The target is an antibiotic biosynthesis monooxygenase from Aquisalinus. The site is mostly helical and spans two stretches of its chain.

Target sequence: MSFAVLYQWKVDPDRIADFRLAWRELTKGFIEECGGMGSRLHHTKDGWWAAYARWPDEESRDKARLSEAYVDASTVMKEVVLERRPEITMIITDDLLTQTHHGVE

Starting nanobody: DVQLQESGGGLVQAGGSLRLSCAASGSISDDYILGWWRQAPGKEREFVARISSSGGISLADSVKGRFTISIDSAENTLALQMNRLKPEDTAVYYCFALLDRRYWGQGTQVTVSS

Co-folded model of the target and the binder:
Amino acid sequence: MSFAVLYQWKVDPDRIADFRLAWRELTKGFIEECGGMGSRLHHTKDGWWAAYARWPDEESRDKARLSEAYVDASTVMKEVVLERRPEITMIITDDLLTQTHHGVE
Amino acid sequence: DVQLQESGGGLVQAGGSLRLSCAASGSISDDYILGWWRQAPGKEREFVARISSSGGISLADSVKGRFTISIDSAENTLALQMNRLKPEDTAVYYCFALLDRRYWGQGTQVTVSS
Repeated sequence: MSFAVLYQWKVDPDRIADFRLAWRELTKGFIEECGGMGSRLHHTKDGWWAAYARWPDEESRDKARLSEAYVDASTVMKEVVLERRPEITMIITDDLLTQTHHGVE
Repeated sequence: DVQLQESGGGLVQAGGSLRLSCAASGSISDDYILGWWRQAPGKEREFVARISSSGGISLADSVKGRFTISIDSAENTLALQMNRLKPEDTAVYYCFALLDRRYWGQGTQVTVSS
């Protein structure tokens, strides 16, 4: 079964661009080097930022958090995030999401 | 496409100064993170400094107070002013840009003699 995590951040409104750049770099690195299965970043109606991230299992996600290869991007995240909510860890039990086809849109 | 080219490296005595420059060819987006990384022989590449389009600046602890990062908007170049250089600053210095993707320069050698 796939493992998922929901992250939620309140970001300095003057540094949203830095946050998004760093988030994208971290996420690409997790996919390319740590077995990450992708993530989606959202701006919520209550003014927070949320990411839904998929991993093969919790062990893979925990190893990725310890990686020093992404220290630059993670330090940018720490600089620009004002608050964060506790992570929500989840097991995917049923998956009916449709896929986005790049060449059709 | 963006290409990055470093310049300004060389040999300098300990306590001396150097100024590195990085010129970008091509269009740079309005949102960016630009920076410098370095790699000493036999070691992993390490972060030195970065500056963002939002005005955020960060430096590695080992260079704080000695190095300054800036952008010369008139010449569209990234600069690293390195003062009070030490032999442990000896490395190849790489310009780095995060735009639509990651871009790296080819590197410039800095050698600090004791």

Numbering runs sequentially along each chain, without an antibody scheme, and every substitution is in the nanobody. All structures and binding effects here are computed predictions rather than laboratory measurements.

The binder's Asp31 rests against the target's Ala17, and Ser54 hydrogen-bonds to Asp18. True or false: changing aspartate 31 to arginine and serine 54 to aspartate costs predicted binding?

True, a great deal, and no reliable pose emerges. A carboxylate at 54 may repel the target's Asp18.

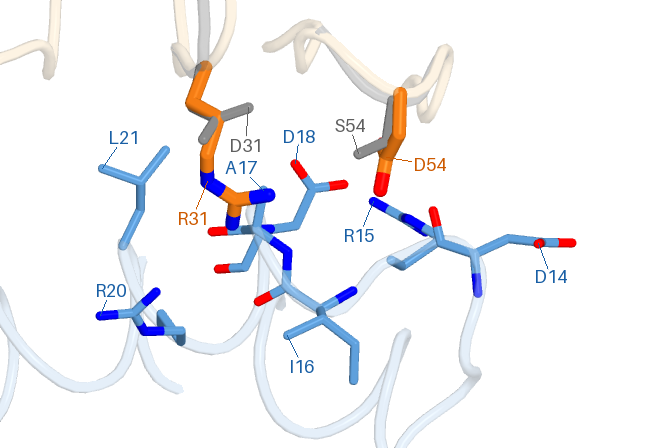
Aspartate 31 to arginine and serine 54 to aspartate, overlaid on the earlier pose near Ala17 and Asp18, with old side chains gray, new ones orange and target residues blue. Here and below, any dashes link polar atoms that lie close in one sampled model; some don't hold up in repeat predictions, and the text doesn't count them.

In CDR2, Arg50 forms salt bridges with the target's Asp72 and Glu79, and Ser52 hydrogen-bonds to Asp18. Is predicted binding worse with arginine 50 to phenylalanine and serine 52 to arginine?

Yes, far worse, with no dependable pose. Both substitutions remove polar contacts, so either could be responsible.

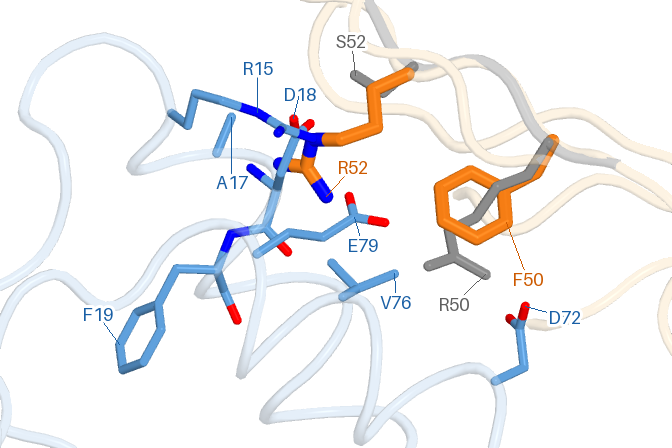
Arginine 50 to phenylalanine and serine 52 to arginine, overlaid on the earlier pose near Asp18, Asp72 and Glu79.

Ser52 and Ser54 both bond to the target's Asp18, while Asp100 grazes Lys28. With serine 52 to phenylalanine, serine 54 to asparagine and aspartate 100 to glycine, does the modelled binder hold on as well?

No, less well. Its placement is too uncertain for contacts to explain why.

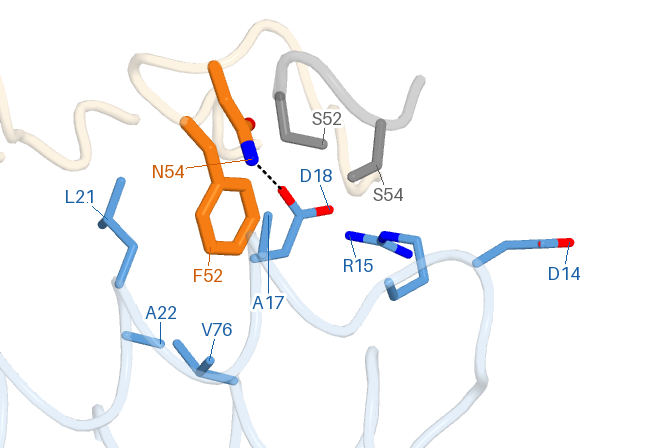
Serine 52 to phenylalanine and serine 54 to asparagine, near Asp18 and Leu21.

Tyr32 skims the target's Asp18 and Leu21, Ser54 bonds to Asp18, and Leu98 lies against Leu21 and Glu25. True or false: tyrosine 32 to leucine, serine 54 to tyrosine and leucine 98 to lysine weaken predicted binding?

True, severely, and no trustworthy pose results. Tyrosine may be too bulky at 54.

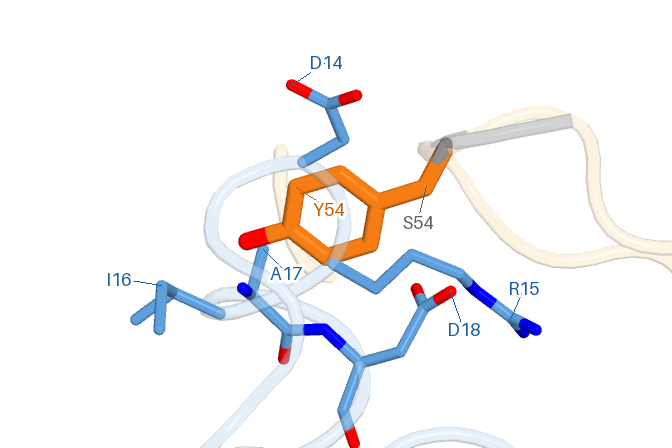
Serine 54 to tyrosine, overlaid on the earlier pose near Ala17 and Asp18.

Besides its salt bridges, Arg50 contacts the target's Thr75 and Val76; Asp100 only grazes Lys28. Is predicted binding worse with arginine 50 to leucine and aspartate 100 to glycine?

No, it's better, and this becomes the best design so far. The binder shifts, Leu50 settles against Val76 and Glu79, and the Gly100 backbone hydrogen-bonds to Glu25. Shedding a negative charge near this acidic helix may help.

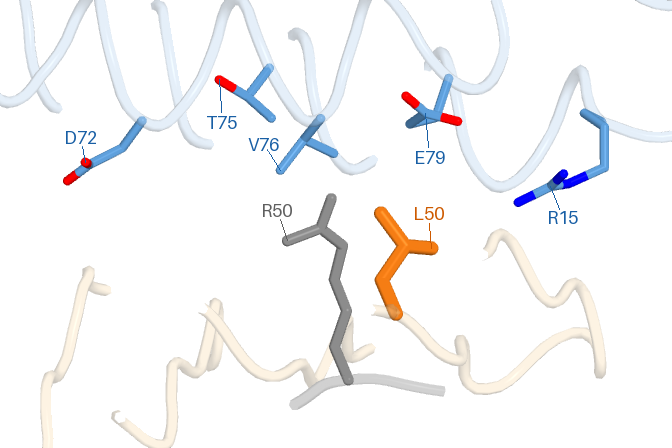
Arginine 50 to leucine, near Val76 and Glu79.

Ser52 bonds to the target's Asp18, and Leu98 now touches Ala22 and Glu25. Does the modelled binder hold on as well with serine 52 to phenylalanine and leucine 98 to arginine?

Yes, and far better, so both carry forward. Phe52 contacts Asp18, Leu21, Val76 and Val80, while Arg98 lies along Glu25 and Leu26 and pairs with Glu33. The ring plausibly fills a hydrophobic patch, although it also appeared in an earlier, weaker combination.

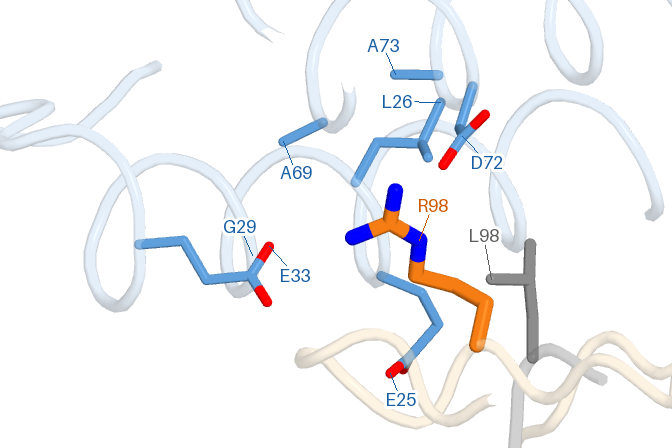
Leucine 98 to arginine, near Glu25, Leu26 and Glu33.

Phe52 covers that patch, and Ile57 brushes the target's Arg15. True or false: phenylalanine 52 to isoleucine and isoleucine 57 to valine cost predicted binding?

True, heavily. Val57 still brushes Arg15, but Ile52 loses Leu21 and Val80, suggesting that a short, branched side chain fills the patch poorly.

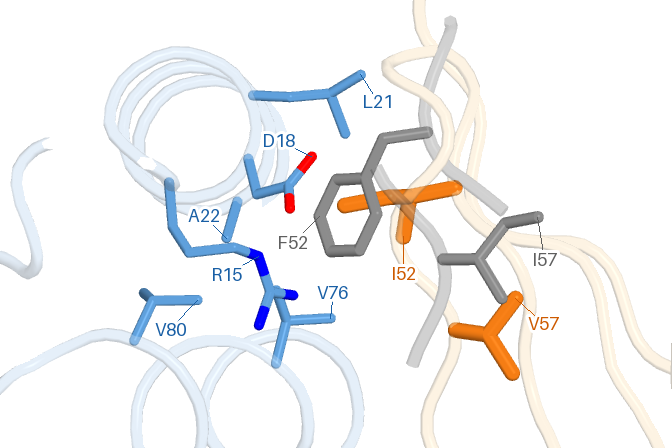
Phenylalanine 52 to isoleucine and isoleucine 57 to valine, near Arg15, Leu21 and Val80.

Tyr32 skims the target's Leu21, while Ser54 touches Ala17 and bonds to Asp18. Is predicted binding worse with tyrosine 32 to leucine and serine 54 to proline?

Yes, much worse. The pose moves, Leu32 remains peripheral, and Pro54 makes no lasting contact. Proline cannot donate a hydrogen bond to Asp18, which probably contributes.

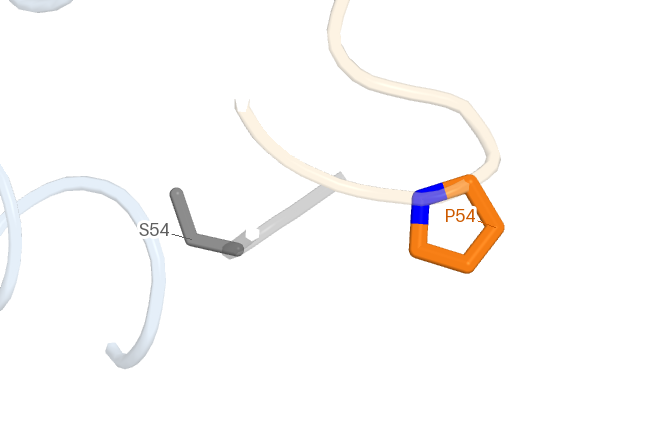
Serine 54 to proline, with the old binder overlaid on the new pose.

Asp31 now touches the target's Leu21 and pairs with Arg24, though it sits near the like-charged Glu25, which Leu99 grazes. With aspartate 31 to phenylalanine and leucine 99 to glutamate, does the modelled binder hold on as well?

No, far less well. Phe31 finds no stable contact, and Glu99 only grazes Glu25. The lost salt bridge and added acid are both plausible causes.

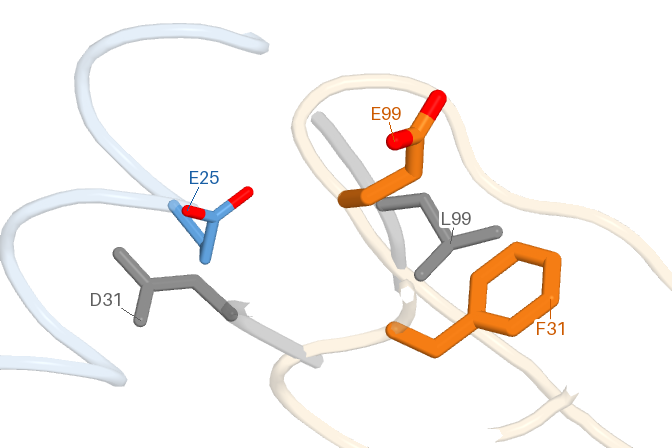
Aspartate 31 to phenylalanine and leucine 99 to glutamate, near Glu25, with the old binder overlaid on the new pose.

Asp31 pairs with the target's Arg24, Phe52 covers the hydrophobic patch, and Ser53 skims Leu21. True or false: aspartate 31 to arginine, phenylalanine 52 to lysine and serine 53 to tryptophan reduce predicted binding?

True, sharply, leaving no reliable pose. Arg31 might repel Arg24, and lysine would put a charge on a largely nonpolar surface.

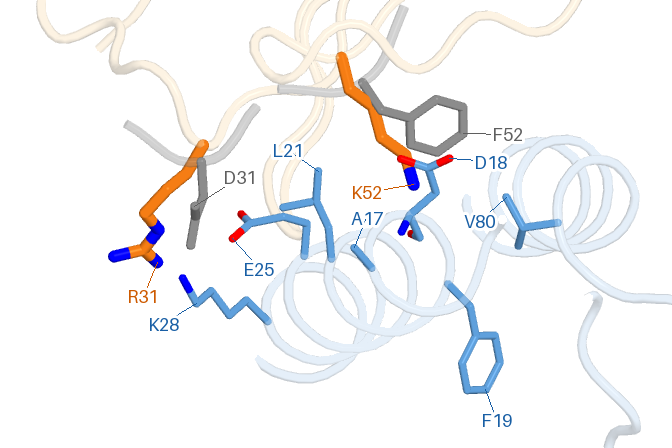
Phenylalanine 52 to lysine and aspartate 31 to arginine, overlaid on the earlier pose near Leu21, Glu25 and Val80.

Leu50 rests on the target's Val76 and Glu79, and CDR3's Arg102 forms salt bridges with Glu33 and Asp72. Is predicted binding worse with leucine 50 to tyrosine and arginine 102 to asparagine?

Yes, by a wide margin. Tyr50 keeps the same neighbors, while Asn102 hydrogen-bonds to Asp72 but loses both bridges. That loss may matter here, or a ring may fit poorly at 50.

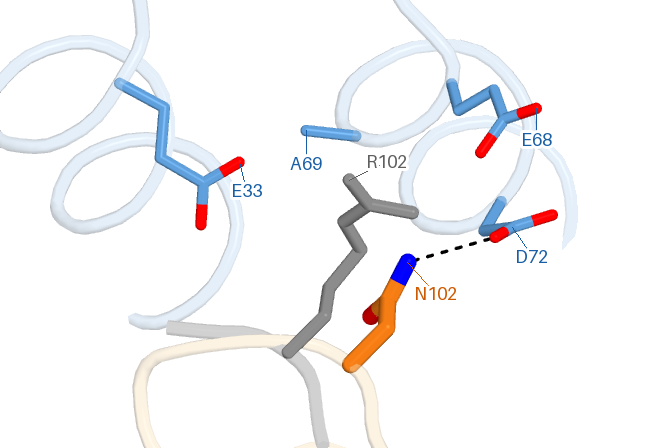
Arginine 102 to asparagine, near Glu33 and Asp72.

Ile57 brushes the target's Arg15, and Gly100 bonds to Glu25 through its backbone. Does the modelled binder hold on as well with isoleucine 57 to valine and glycine 100 to proline?

No, much less well. Val57 stays marginal, and Pro100 presses against Glu25 and Lys28 without the hydrogen bond. Proline's lack of a backbone NH offers a likely explanation.

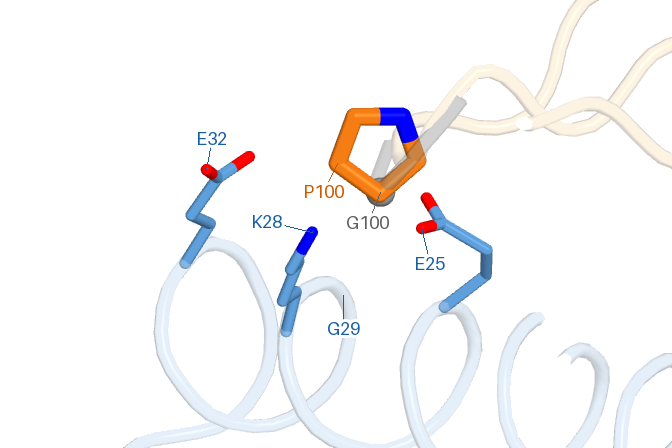
Glycine 100 to proline, near Glu25 and Lys28.

Phe52 covers the patch, Ile57 brushes the target's Arg15, and Ser58 bonds to Arg15 and touches Glu79. True or false: phenylalanine 52 to lysine, isoleucine 57 to tyrosine and serine 58 to arginine cost predicted binding?

True, greatly, and the pose is uncertain. A positive charge at 52 is again a suspect, though never tested alone.

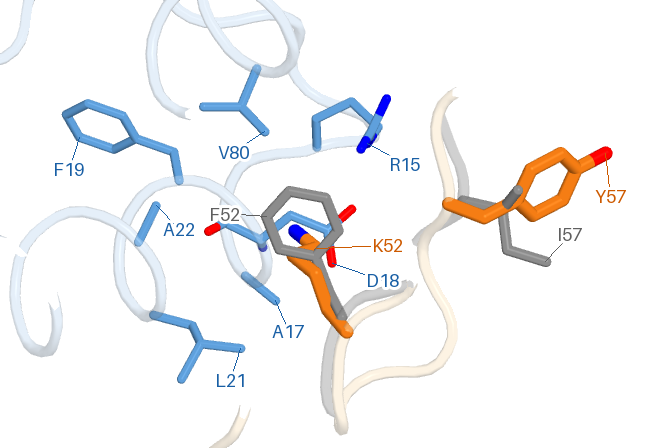
Phenylalanine 52 to lysine and isoleucine 57 to tyrosine, overlaid on the earlier pose near Arg15 and Leu21.

Phe52 spans the patch, while Arg98 touches the target's Glu25 and Leu26 and pairs with Glu33. Is predicted binding worse with phenylalanine 52 to methionine and arginine 98 to leucine?

No, it's comparable, and the best design so far stays. Met52 reaches Asp18 and Val80, and Leu98 keeps Glu25 and Leu26. Flexible methionine may stand in for the ring, and this salt bridge seems dispensable.

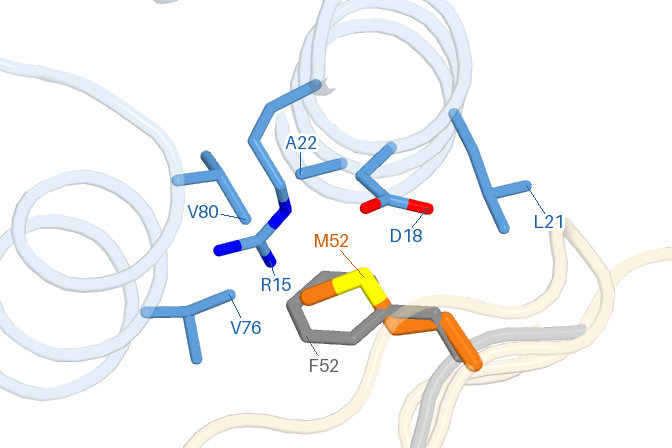
Phenylalanine 52 to methionine, near Asp18 and Val80.

Asp31 pairs with the target's Arg24, Leu50 rests on Val76 and Glu79, and Ile57 brushes Arg15. With aspartate 31 to isoleucine, leucine 50 to isoleucine and isoleucine 57 to methionine, does the modelled binder hold on as well?

No, far less well. Ile31 has no stable contact and Ile50 loses Val76, losses that apparently outweigh Met57's new backbone bond to Arg15.

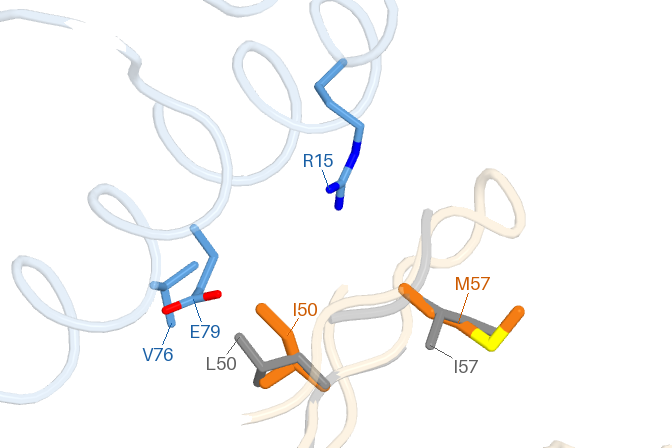
Leucine 50 to isoleucine and isoleucine 57 to methionine, near Arg15, Val76 and Glu79.

Leu50 rests on the target's Val76 and Glu79, Ser54 bonds to Asp18, and Arg102 bridges Glu33 and Asp72. True or false: leucine 50 to arginine, serine 54 to asparagine and arginine 102 to leucine cost predicted binding?

False; it gains binding, and all three carry forward. Arg50 regains its bridges to Asp72 and Glu79, Asn54 bonds to Asp18 and the Ala17 backbone, and Leu102 meets Val71. Arg50 may take over as Asp72's partner, making Arg102 unnecessary.

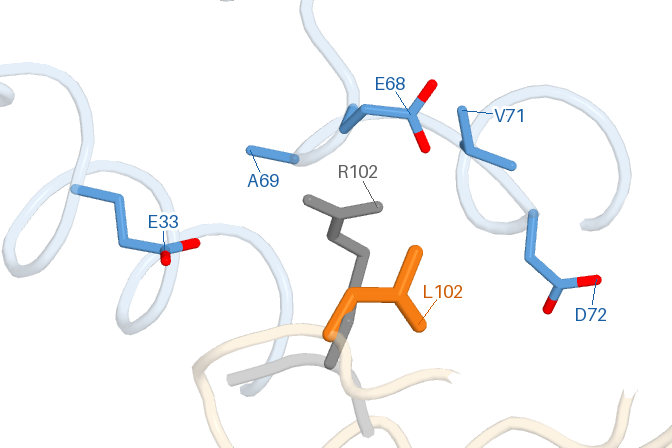
Arginine 102 to leucine, near Val71 and Asp72.

Tyr32 skims the target's Leu21, while Arg98 lies along Glu25 and Leu26 and now bonds to the backbone of Ala69 and Val71. Is predicted binding worse with tyrosine 32 to isoleucine and arginine 98 to valine?

Yes, far worse. Ile32 stays peripheral, and Val98 retains only Glu25. Valine may be too short to reach Leu26, though every design replacing Tyr32 has also fared poorly.

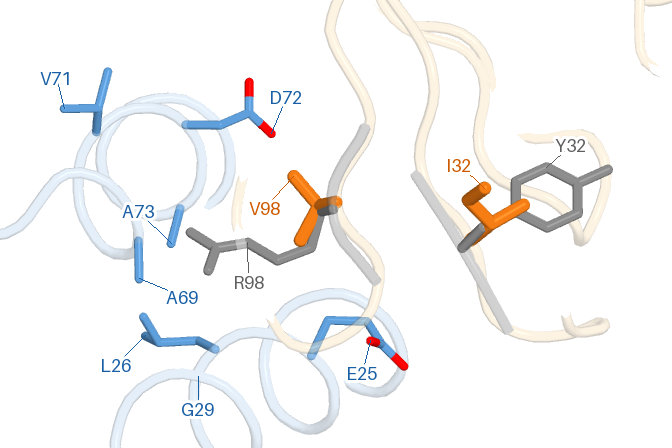
Arginine 98 to valine and tyrosine 32 to isoleucine, near Glu25, Leu26 and Val71.

Ser53 skims the target's Leu21, Asn54 bonds to Ala17 and Asp18, and Gly100 bonds to Glu25. With serine 53 to methionine, asparagine 54 to tyrosine and glycine 100 to asparagine, does the modelled binder hold on as well?

No, much less well, with no dependable pose. All three add bulk, which may crowd the interface.

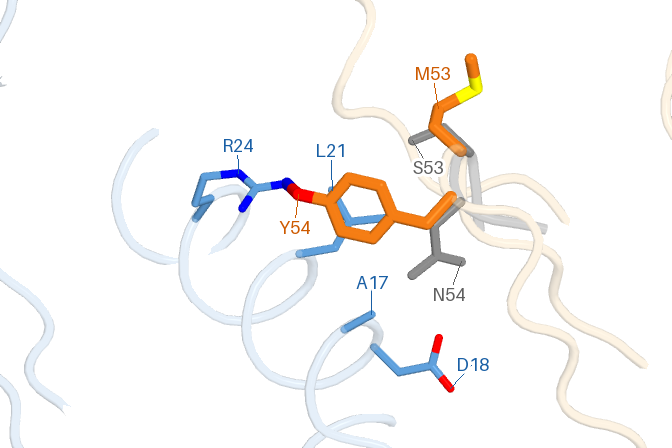
Asparagine 54 to tyrosine and serine 53 to methionine, overlaid on the earlier pose near Ala17, Asp18 and Leu21.

The best design overall carries Phe52, Asn54, Arg98, Gly100 and Leu102, with Arg50 restored. It is predicted to bind far better than the starting nanobody, through a confidently modelled interface.

Final sequence: DVQLQESGGGLVQAGGSLRLSCAASGSISDDYILGWWRQAPGKEREFVARIFSNGGISLADSVKGRFTISIDSAENTLALQMNRLKPEDTAVYYCFARLGRLYWGQGTQVTVSS

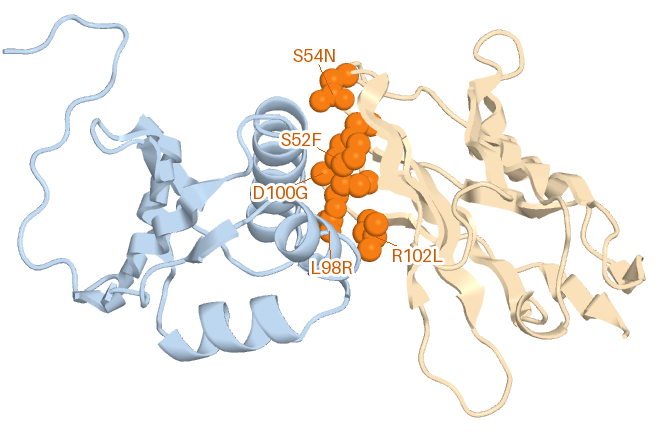
The whole final complex, with the target pale blue, the binder pale orange and side chains that differ from the start as orange spheres.

What, then, does this target want from a binder?

The predictions favor hydrophobic packing surrounded by partners for its acidic residues. Binder position 52 suits phenylalanine, or perhaps methionine, near the target's Asp18 and Val76. Position 50 suits arginine facing Asp72 and Glu79, or leucine against Val76. Position 54 favors a small, neutral hydrogen-bond donor for Asp18, and 98 arginine or leucine reaching Leu26. Gly100 offers its backbone to Glu25, and Asp31 pairs with Arg24. The binder's Arg101 and Arg45 add salt bridges, while Trp37, Leu102 and Trp104 gather around the target's Val71.

The predictions disfavor positive charge at 52, rings at 50, short branched side chains at 50, 52 or 98, proline at 54 or 100, acid or bulk at 54, and replacing Asp31, Tyr32 or Ile57. Because substitutions always came in combination, each preference remains an inference.